Binder design against a rhamnogalacturonan lyase domain-containing protein

The target is a rhamnogalacturonan lyase domain-containing protein from Bacteroidota.

Target sequence: MKKIIFLAFAAFIINGFISRDNYKSGIFGSIEPADGAKKVWALSGNDSFSAVPVMGKFSIETKPGTWRISVEAVEPGKNVTVDNILVQENQFTDAGVIKLPQSR

Starting minibinder: SPAAAMAAIAAVVAAAQKKQGNNNKQQQQQELEKKIIRIVRKLKKKGLLSPNVIRFARHFLDDEDLKEEFLEIVQ

Computed backbone of the complex, before any changes:
Amino acid sequence: MKKIIFLAFAAFIINGFISRDNYKSGIFGSIEPADGAKKVWALSGNDSFSAVPVMGKFSIETKPGTWRISVEAVEPGKNVTVDNILVQENQFTDAGVIKLPQSR
Amino acid sequence: SPAAAMAAIAAVVAAAQKKQGNNNKQQQQQELEKKIIRIVRKLKKKGLLSPNVIRFARHFLDDEDLKEEFLEIVQ
């Protein structure tokens, strides 16, 4: 009815109402060894999200789609990736246990 | 709603992930797990415990007494 209210709503949307209301989708899993990762990334196209594991356990809020998990290892450990993690709307996908390679 | 149920547990986990202090690591984990249990009880009462929510919540439980309490709530 009133154009002023519509413009305010549209400006609210356009001004990067990027904060998802409730982080409805994502990925969770475990890192072994529990202290081996400093950060875990979820990557898909131009999108990236991350979390710092707590006692080797993590949860990353994402959009639905297909994601790559990239584990940023604590030096001198080597980073690990896990491809093809499908995330469905309103669900958190279990990526399982991500084992970091042991040096020697 | 199902989205709100998952988001509630995810928010508590996200808050714990932002705390990086190493002191009292076991105590901080216990506090997280107790918050998870509290949320799971509320979700049970609202009929919002789905298999995915249960699996997600269980993932972050480590304490044996709290795991037992969790099982009582969900079954």

All structures and binding outcomes here come from computer prediction, and none is a laboratory measurement.

1. K25P replaces a lysine in binder helix 2 that has no steady contact with the target. Computed binding goes up, and this mutant becomes the best design so far. Pro25 only grazes target Met55, so the gain may come from shaping the backbone near the start of the helix, where proline is often tolerated.

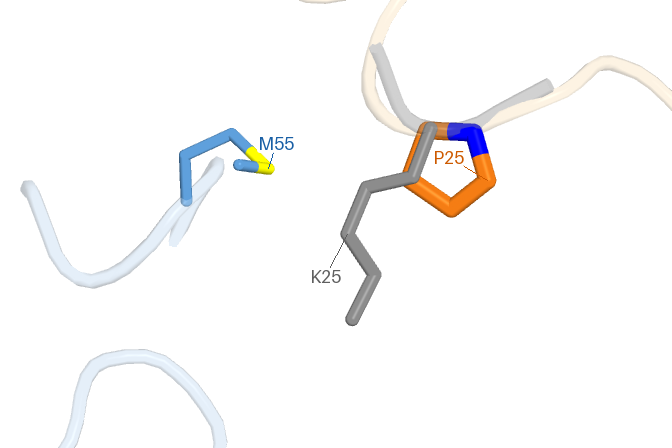
K25P beside target Met55, with the old side chain gray, the new one orange and the target blue. Each close-up shows one of several predicted models, with close polar atoms joined by dashes; the text follows the consensus of the predictions, so the two can differ.

2. Q28V changes another helix 2 residue with no lasting target contact. The replacement is expected to help and is kept. Val28 brushes target Val54, while binder Gln20 now packs against Val54 and hydrogen-bonds to the backbone of target Pro53. A nonpolar neighbor may help Gln20 settle on this hydrophobic loop.

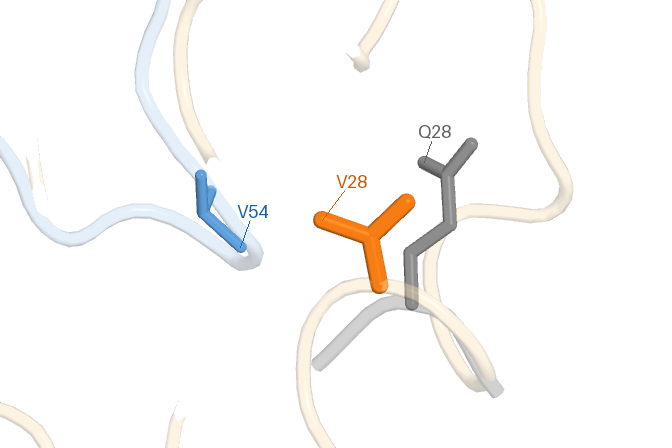
Q28V with target Val54.

3. A4R lengthens a helix 1 alanine that rests on target Tyr23. Computed binding stays about level, and the mutant is set aside. Arg4 still lies against Tyr23, although binder Ser1 loses its hydrogen bond to that tyrosine. The position seems to have room for a long side chain without rewarding it.

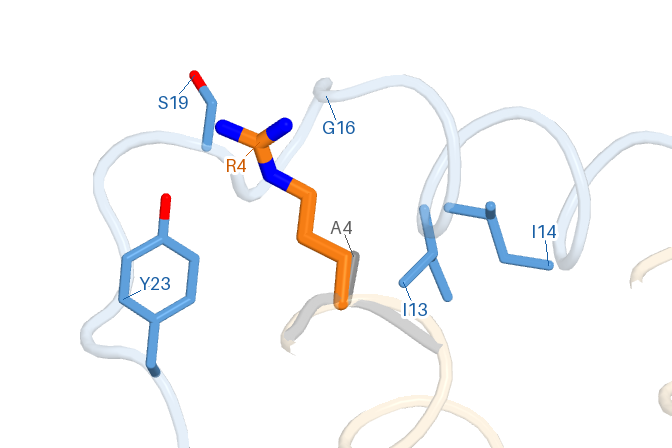
A4R with target Tyr23, Ser19 and nearby residues.

4. M6L alters a helix 1 methionine that packs against target Phe92. The predicted effect is neutral, so the best design so far stands. Leucine, a similarly sized hydrophobic residue, keeps that contact. Binder Gln26 and Val28 gain packing on target Met55 and Val54, while binder Ser1 and Ala4 release target Tyr23.

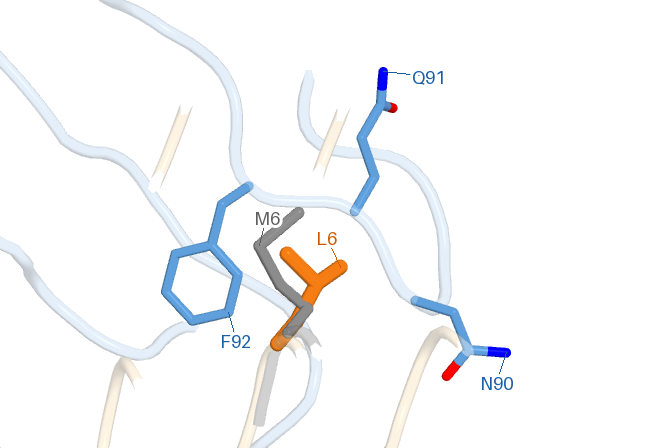
M6L with target Asn90, Gln91 and Phe92.

5. A16I, Q20Y, N52T and F56Q are made together. In helix 1, Ala16 grazes target Val54, and Gln20 contacts target Val52, Pro53 and Val54. In helix 3, Asn52 has no steady partner, and Phe56 lies against target Phe28, Ser59 and Phe92. This mutant is expected to be a much weaker binder and is dropped. It cannot be placed reliably on the target. Losing the Phe56 ring is a plausible cause, but the replacements cannot be separated.

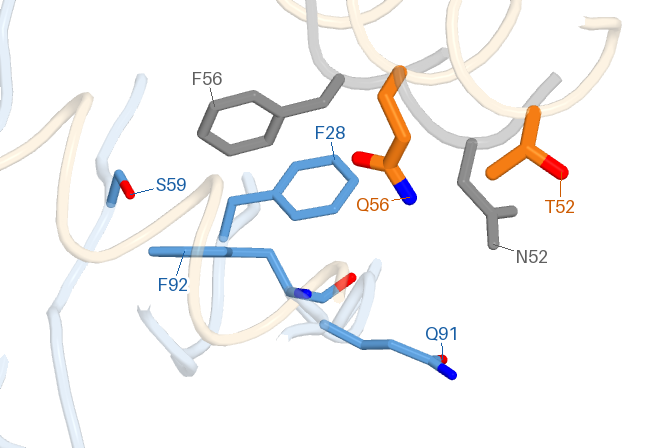
F56Q and N52T with target Phe28, Ser59, Gln91 and Phe92.

6. F60H replaces a helix 3 phenylalanine that covers target Lys57, Phe58 and Ser59. Computed binding goes down sharply, and Phe60 stays. His60 hardly reaches those residues, and binder Gln20 loses its hydrogen bond to target Pro53. Binder Asn52 and Arg55 gain contacts, but the smaller, more polar ring probably covers this strand too poorly for them to compensate.

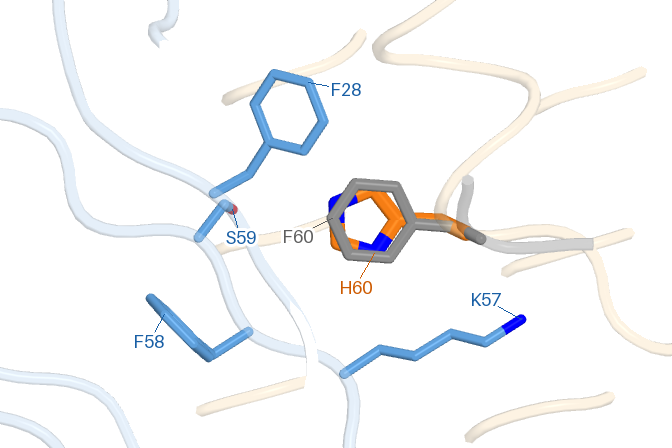
F60H with target Phe28, Lys57, Phe58 and Ser59.

7. S1M changes the binder's first residue, which hydrogen-bonds to target Tyr23. The predicted effect is negative, and the replacement is not kept. Met1 finds no steady partner, and binder Ala4 also leaves Tyr23. Mutant 4 loses the same contacts at no apparent cost, so they do not fully explain the decline.

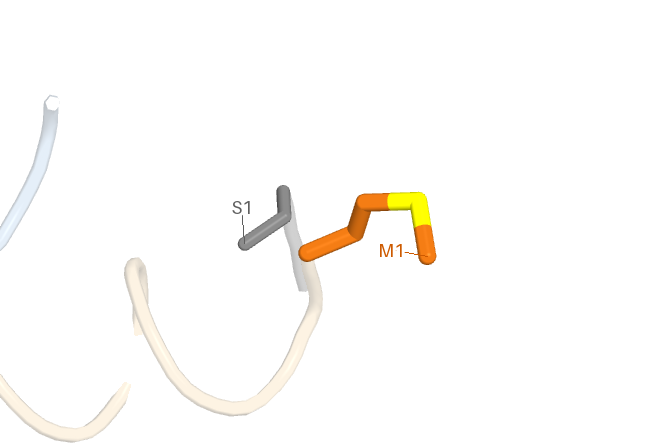
S1M, with no target residue near enough to be drawn.

8. A4Y, A10F, Q20I and L61S come as a set. Binder Ala4 and Ala10 rest on target Tyr23 and Phe92, and Gln20 holds the target's Val52 to Val54 stretch. Leu61, in a binder loop, makes a backbone hydrogen bond to target Lys57. The mutant is predicted to bind far more weakly and is discarded. No dependable pose emerges. Crowding at position 10 or loss of the Gln20 hydrogen bond could contribute, though neither is tested alone.

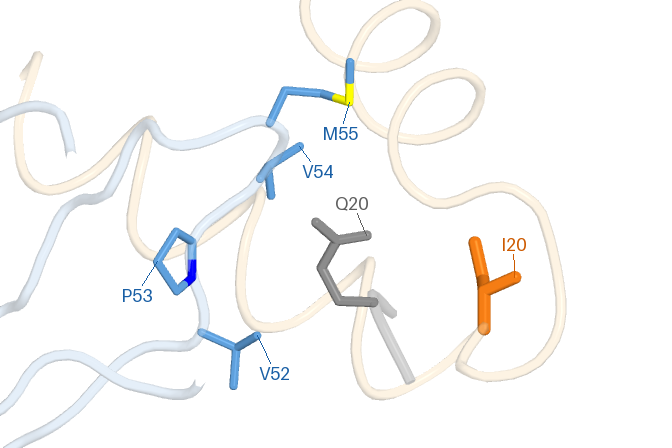
Q20I with target Val52, Pro53, Val54 and Met55.

9. A4W puts a large aromatic residue where binder Ala4 meets target Tyr23. Predicted binding is essentially unchanged, and the alanine remains. Trp4 keeps the contact, and binder Gln26 picks up target Met55. As with arginine, extra bulk brings no benefit, which suggests an exposed edge of the interface.

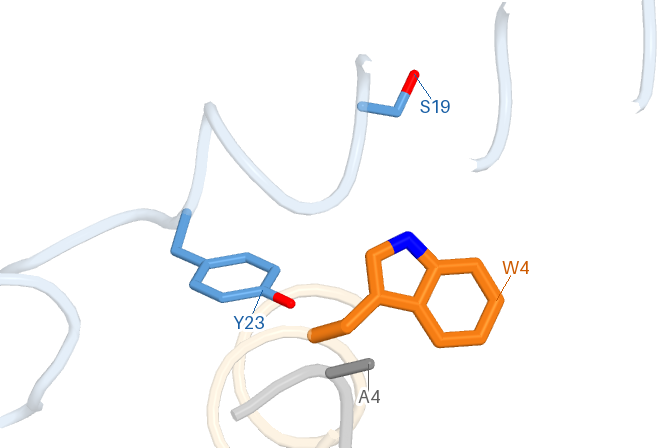
A4W with target Ser19 and Tyr23.

10. F56W enlarges the binder ring that sits against target Phe28, Ser59 and Phe92. This replacement is expected to hurt greatly and is left behind. The mutant has no trustworthy modelled position on the target. Tryptophan is probably too bulky for the space by the two target phenylalanines, so being aromatic is not enough.

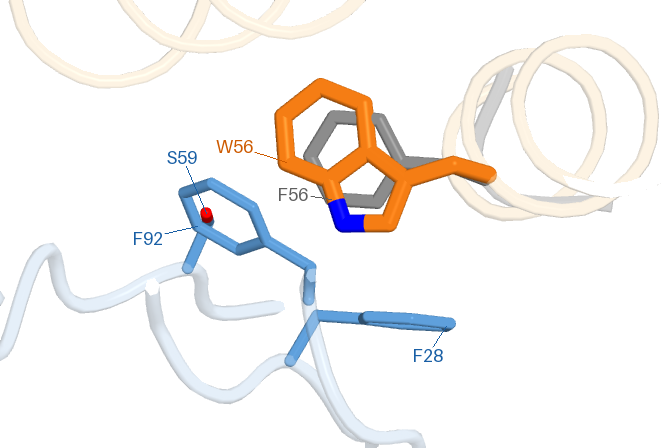
F56W with target Phe28, Ser59 and Phe92.

11. H59D replaces a helix 3 histidine that packs on target Phe28, Gly29 and Ser30. It also hydrogen-bonds to the Gly29 backbone and, through its own backbone, to target Lys57. Computed binding falls steeply, so His59 is retained. The binder adopts a different pose, with Asp59 touching target Met55 and forming a salt bridge to Lys57. That charge pair apparently cannot replace the ring's packing and hydrogen bonding.

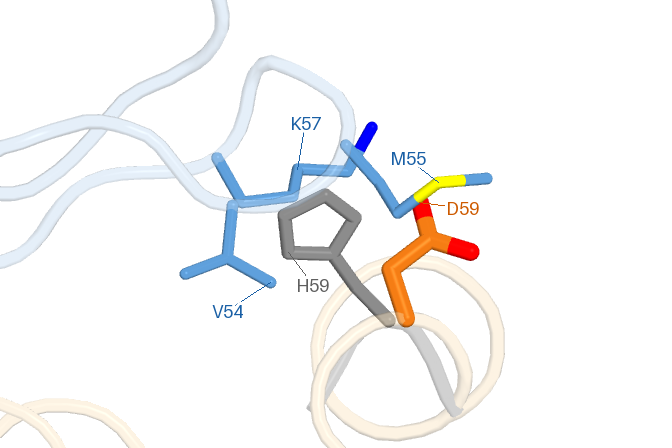
H59D with target Val54, Met55 and Lys57.

12. P2L, M6L, R58E and E68R are combined. Of the old residues, only Met6 has a steady partner, target Phe92. Pro2 sits in helix 1, Arg58 in helix 3 and Glu68 in helix 4. The mutant is predicted to bind more tightly and becomes the best design so far. Leu2 and Leu6 both reach target Asn90, and Leu6 keeps Phe92. Binder Val13 gains target Ser59, and binder Asn52 packs on target Gln91 and hydrogen-bonds to the Phe92 backbone. Binder Ser1 and Ala4 leave target Tyr23, while Glu58 and Arg68 make no steady target contact. Fuller coverage of Asn90 to Phe92 may explain the gain, but no single replacement can be credited, and M6L alone is neutral.

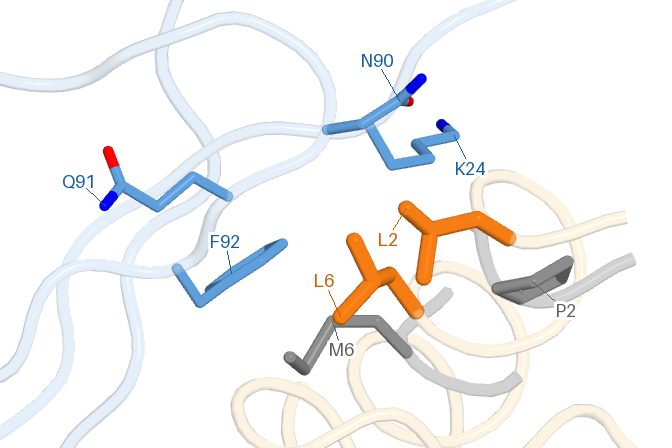
M6L and P2L with target Lys24, Asn90, Gln91 and Phe92.

13. F56I puts a branched aliphatic side chain in place of the binder ring that contacts target Phe28, Ser59 and Phe92. The predicted effect is strongly negative, and Phe56 stays. Ile56 touches both phenylalanines but misses Ser59, and contacts along helix 1 shift, with Leu2 and Leu6 leaving target Asn90. Taken with the tryptophan result, this suggests a site that needs phenylalanine's size and flat shape.

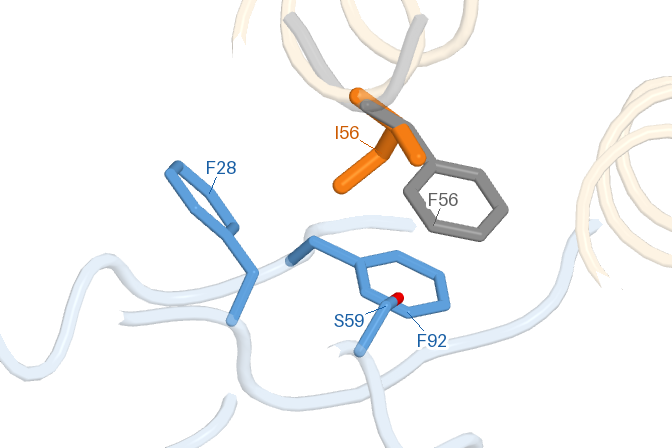
F56I with target Phe28, Ser59 and Phe92.

14. Q20F, Q26I, R55N and H59V change four contacting residues. Binder Gln20 holds target Val52 to Val54, Gln26 touches target Met55, and Arg55 lies on target Phe28. Binder His59 engages target Phe28 to Ser30 and Lys57. Computed binding goes down by a wide margin, and none is kept. The pose is too uncertain to read contacts from. Removing the Gln20 and His59 side-chain hydrogen bonds may matter, but individual effects are unresolved.

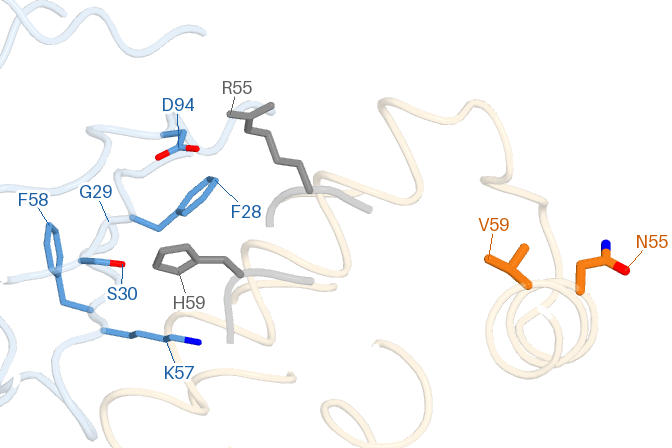
H59V and R55N with target Phe28, Gly29, Ser30 and Lys57.

15. A16P changes a helix 1 alanine that lightly touches target Val54. The result is expected to be a far weaker binder and is not carried forward. Pro16 has no steady partner, and binder Ala10, Val13 and Gln17 lose their packing on target Phe92, Ser59 and Val52, respectively. Proline within the helix probably distorts it and displaces this whole face.

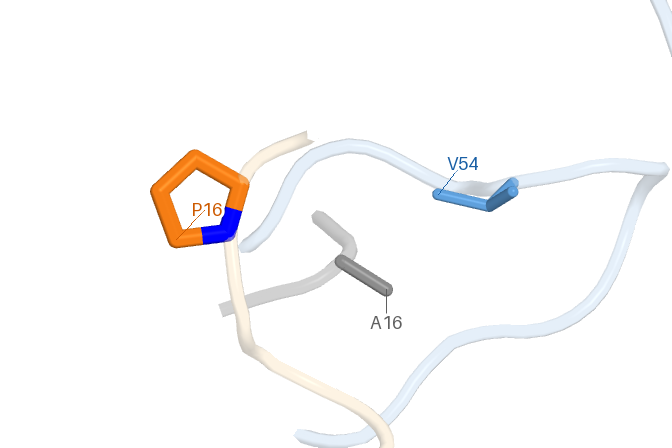
A16P with target Val54.

16. Q26R adds a positive charge in helix 2, where Gln26 packs against target Met55. Computed binding hardly moves, and the glutamine is kept. Arg26 only skims Met55, while binder Leu6 gains target Lys24. Close packing from position 26 therefore seems dispensable.

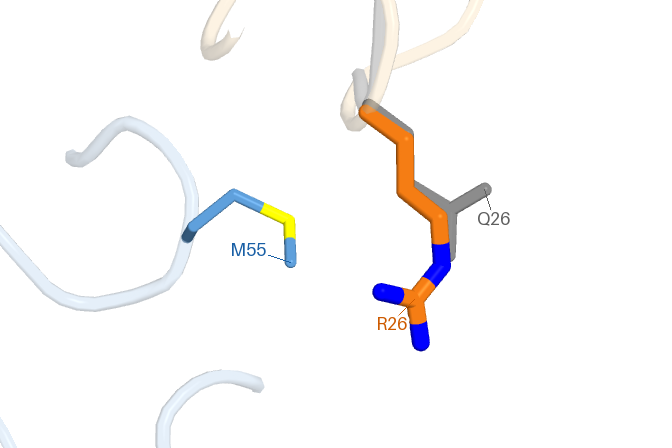
Q26R with target Met55.

17. A3D places a negative charge early in helix 1, where Ala3 rests on target Tyr23. The replacement is expected to hurt, so Ala3 remains. Asp3 contacts target Asn90 instead. Binder Leu2 and Leu6 lose Asn90, and Leu6 also loses target Phe92. The aspartate may shift this end of the helix, at a cost that new helix 2 contacts with target Val54 do not repay.

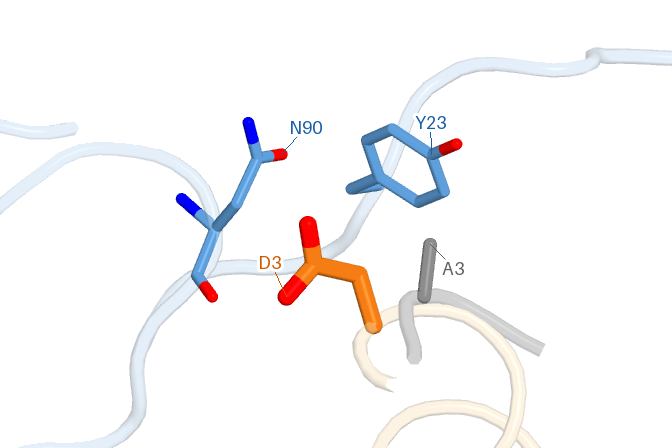
A3D with target Tyr23 and Asn90.

The best design overall is mutant 12, which carries P2L, M6L, K25P, Q28V, R58E and E68R. It is predicted to bind much more tightly than the starting design, with a confidently modelled interface.

Final sequence: SLAAALAAIAAVVAAAQKKQGNNNPQQVQQELEKKIIRIVRKLKKKGLLSPNVIRFAEHFLDDEDLKREFLEIVQ

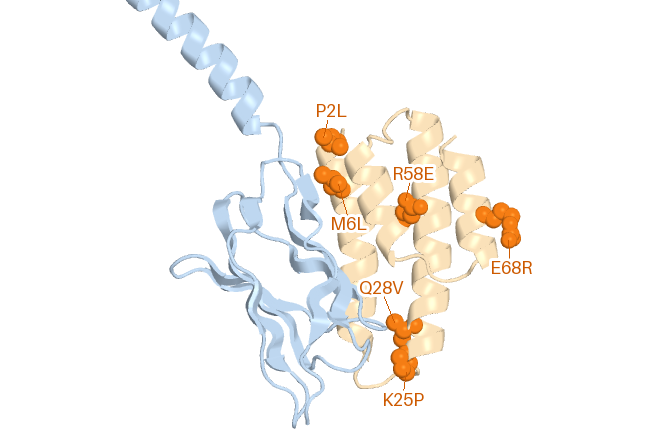
The final complex, with the target pale blue, the binder pale orange and side chains that differ from the start as orange spheres.

The predictions favor a binder whose helix 3 lays three rings across the target's strands. Phe56 fits against target Phe28, Ser59 and Phe92, His59 packs on target Phe28 to Ser30 and hydrogen-bonds to Gly29, and Phe60 covers target Lys57 to Ser59. All three are in the starting design, and every single replacement tried there is strongly unfavorable.

Around this core, the predictions favor an unbroken helix 1, with alanine at position 3 and nonpolar residues at 2, 6 and 10 facing target Asn90 and Phe92. Binder Gln17, Gln20 and Asn52 supply modelled hydrogen bonds to the target backbone, and Asp62 pairs with target Lys57, though none is tested alone. Proline at 25 and valine at 28 each improve computed binding despite little direct contact, while positions 4 and 26 tolerate the replacements tried singly. The changes to avoid are resizing Phe56, making Phe60 polar, placing aspartate at 3 or 59, and putting methionine at 1 or proline at 16.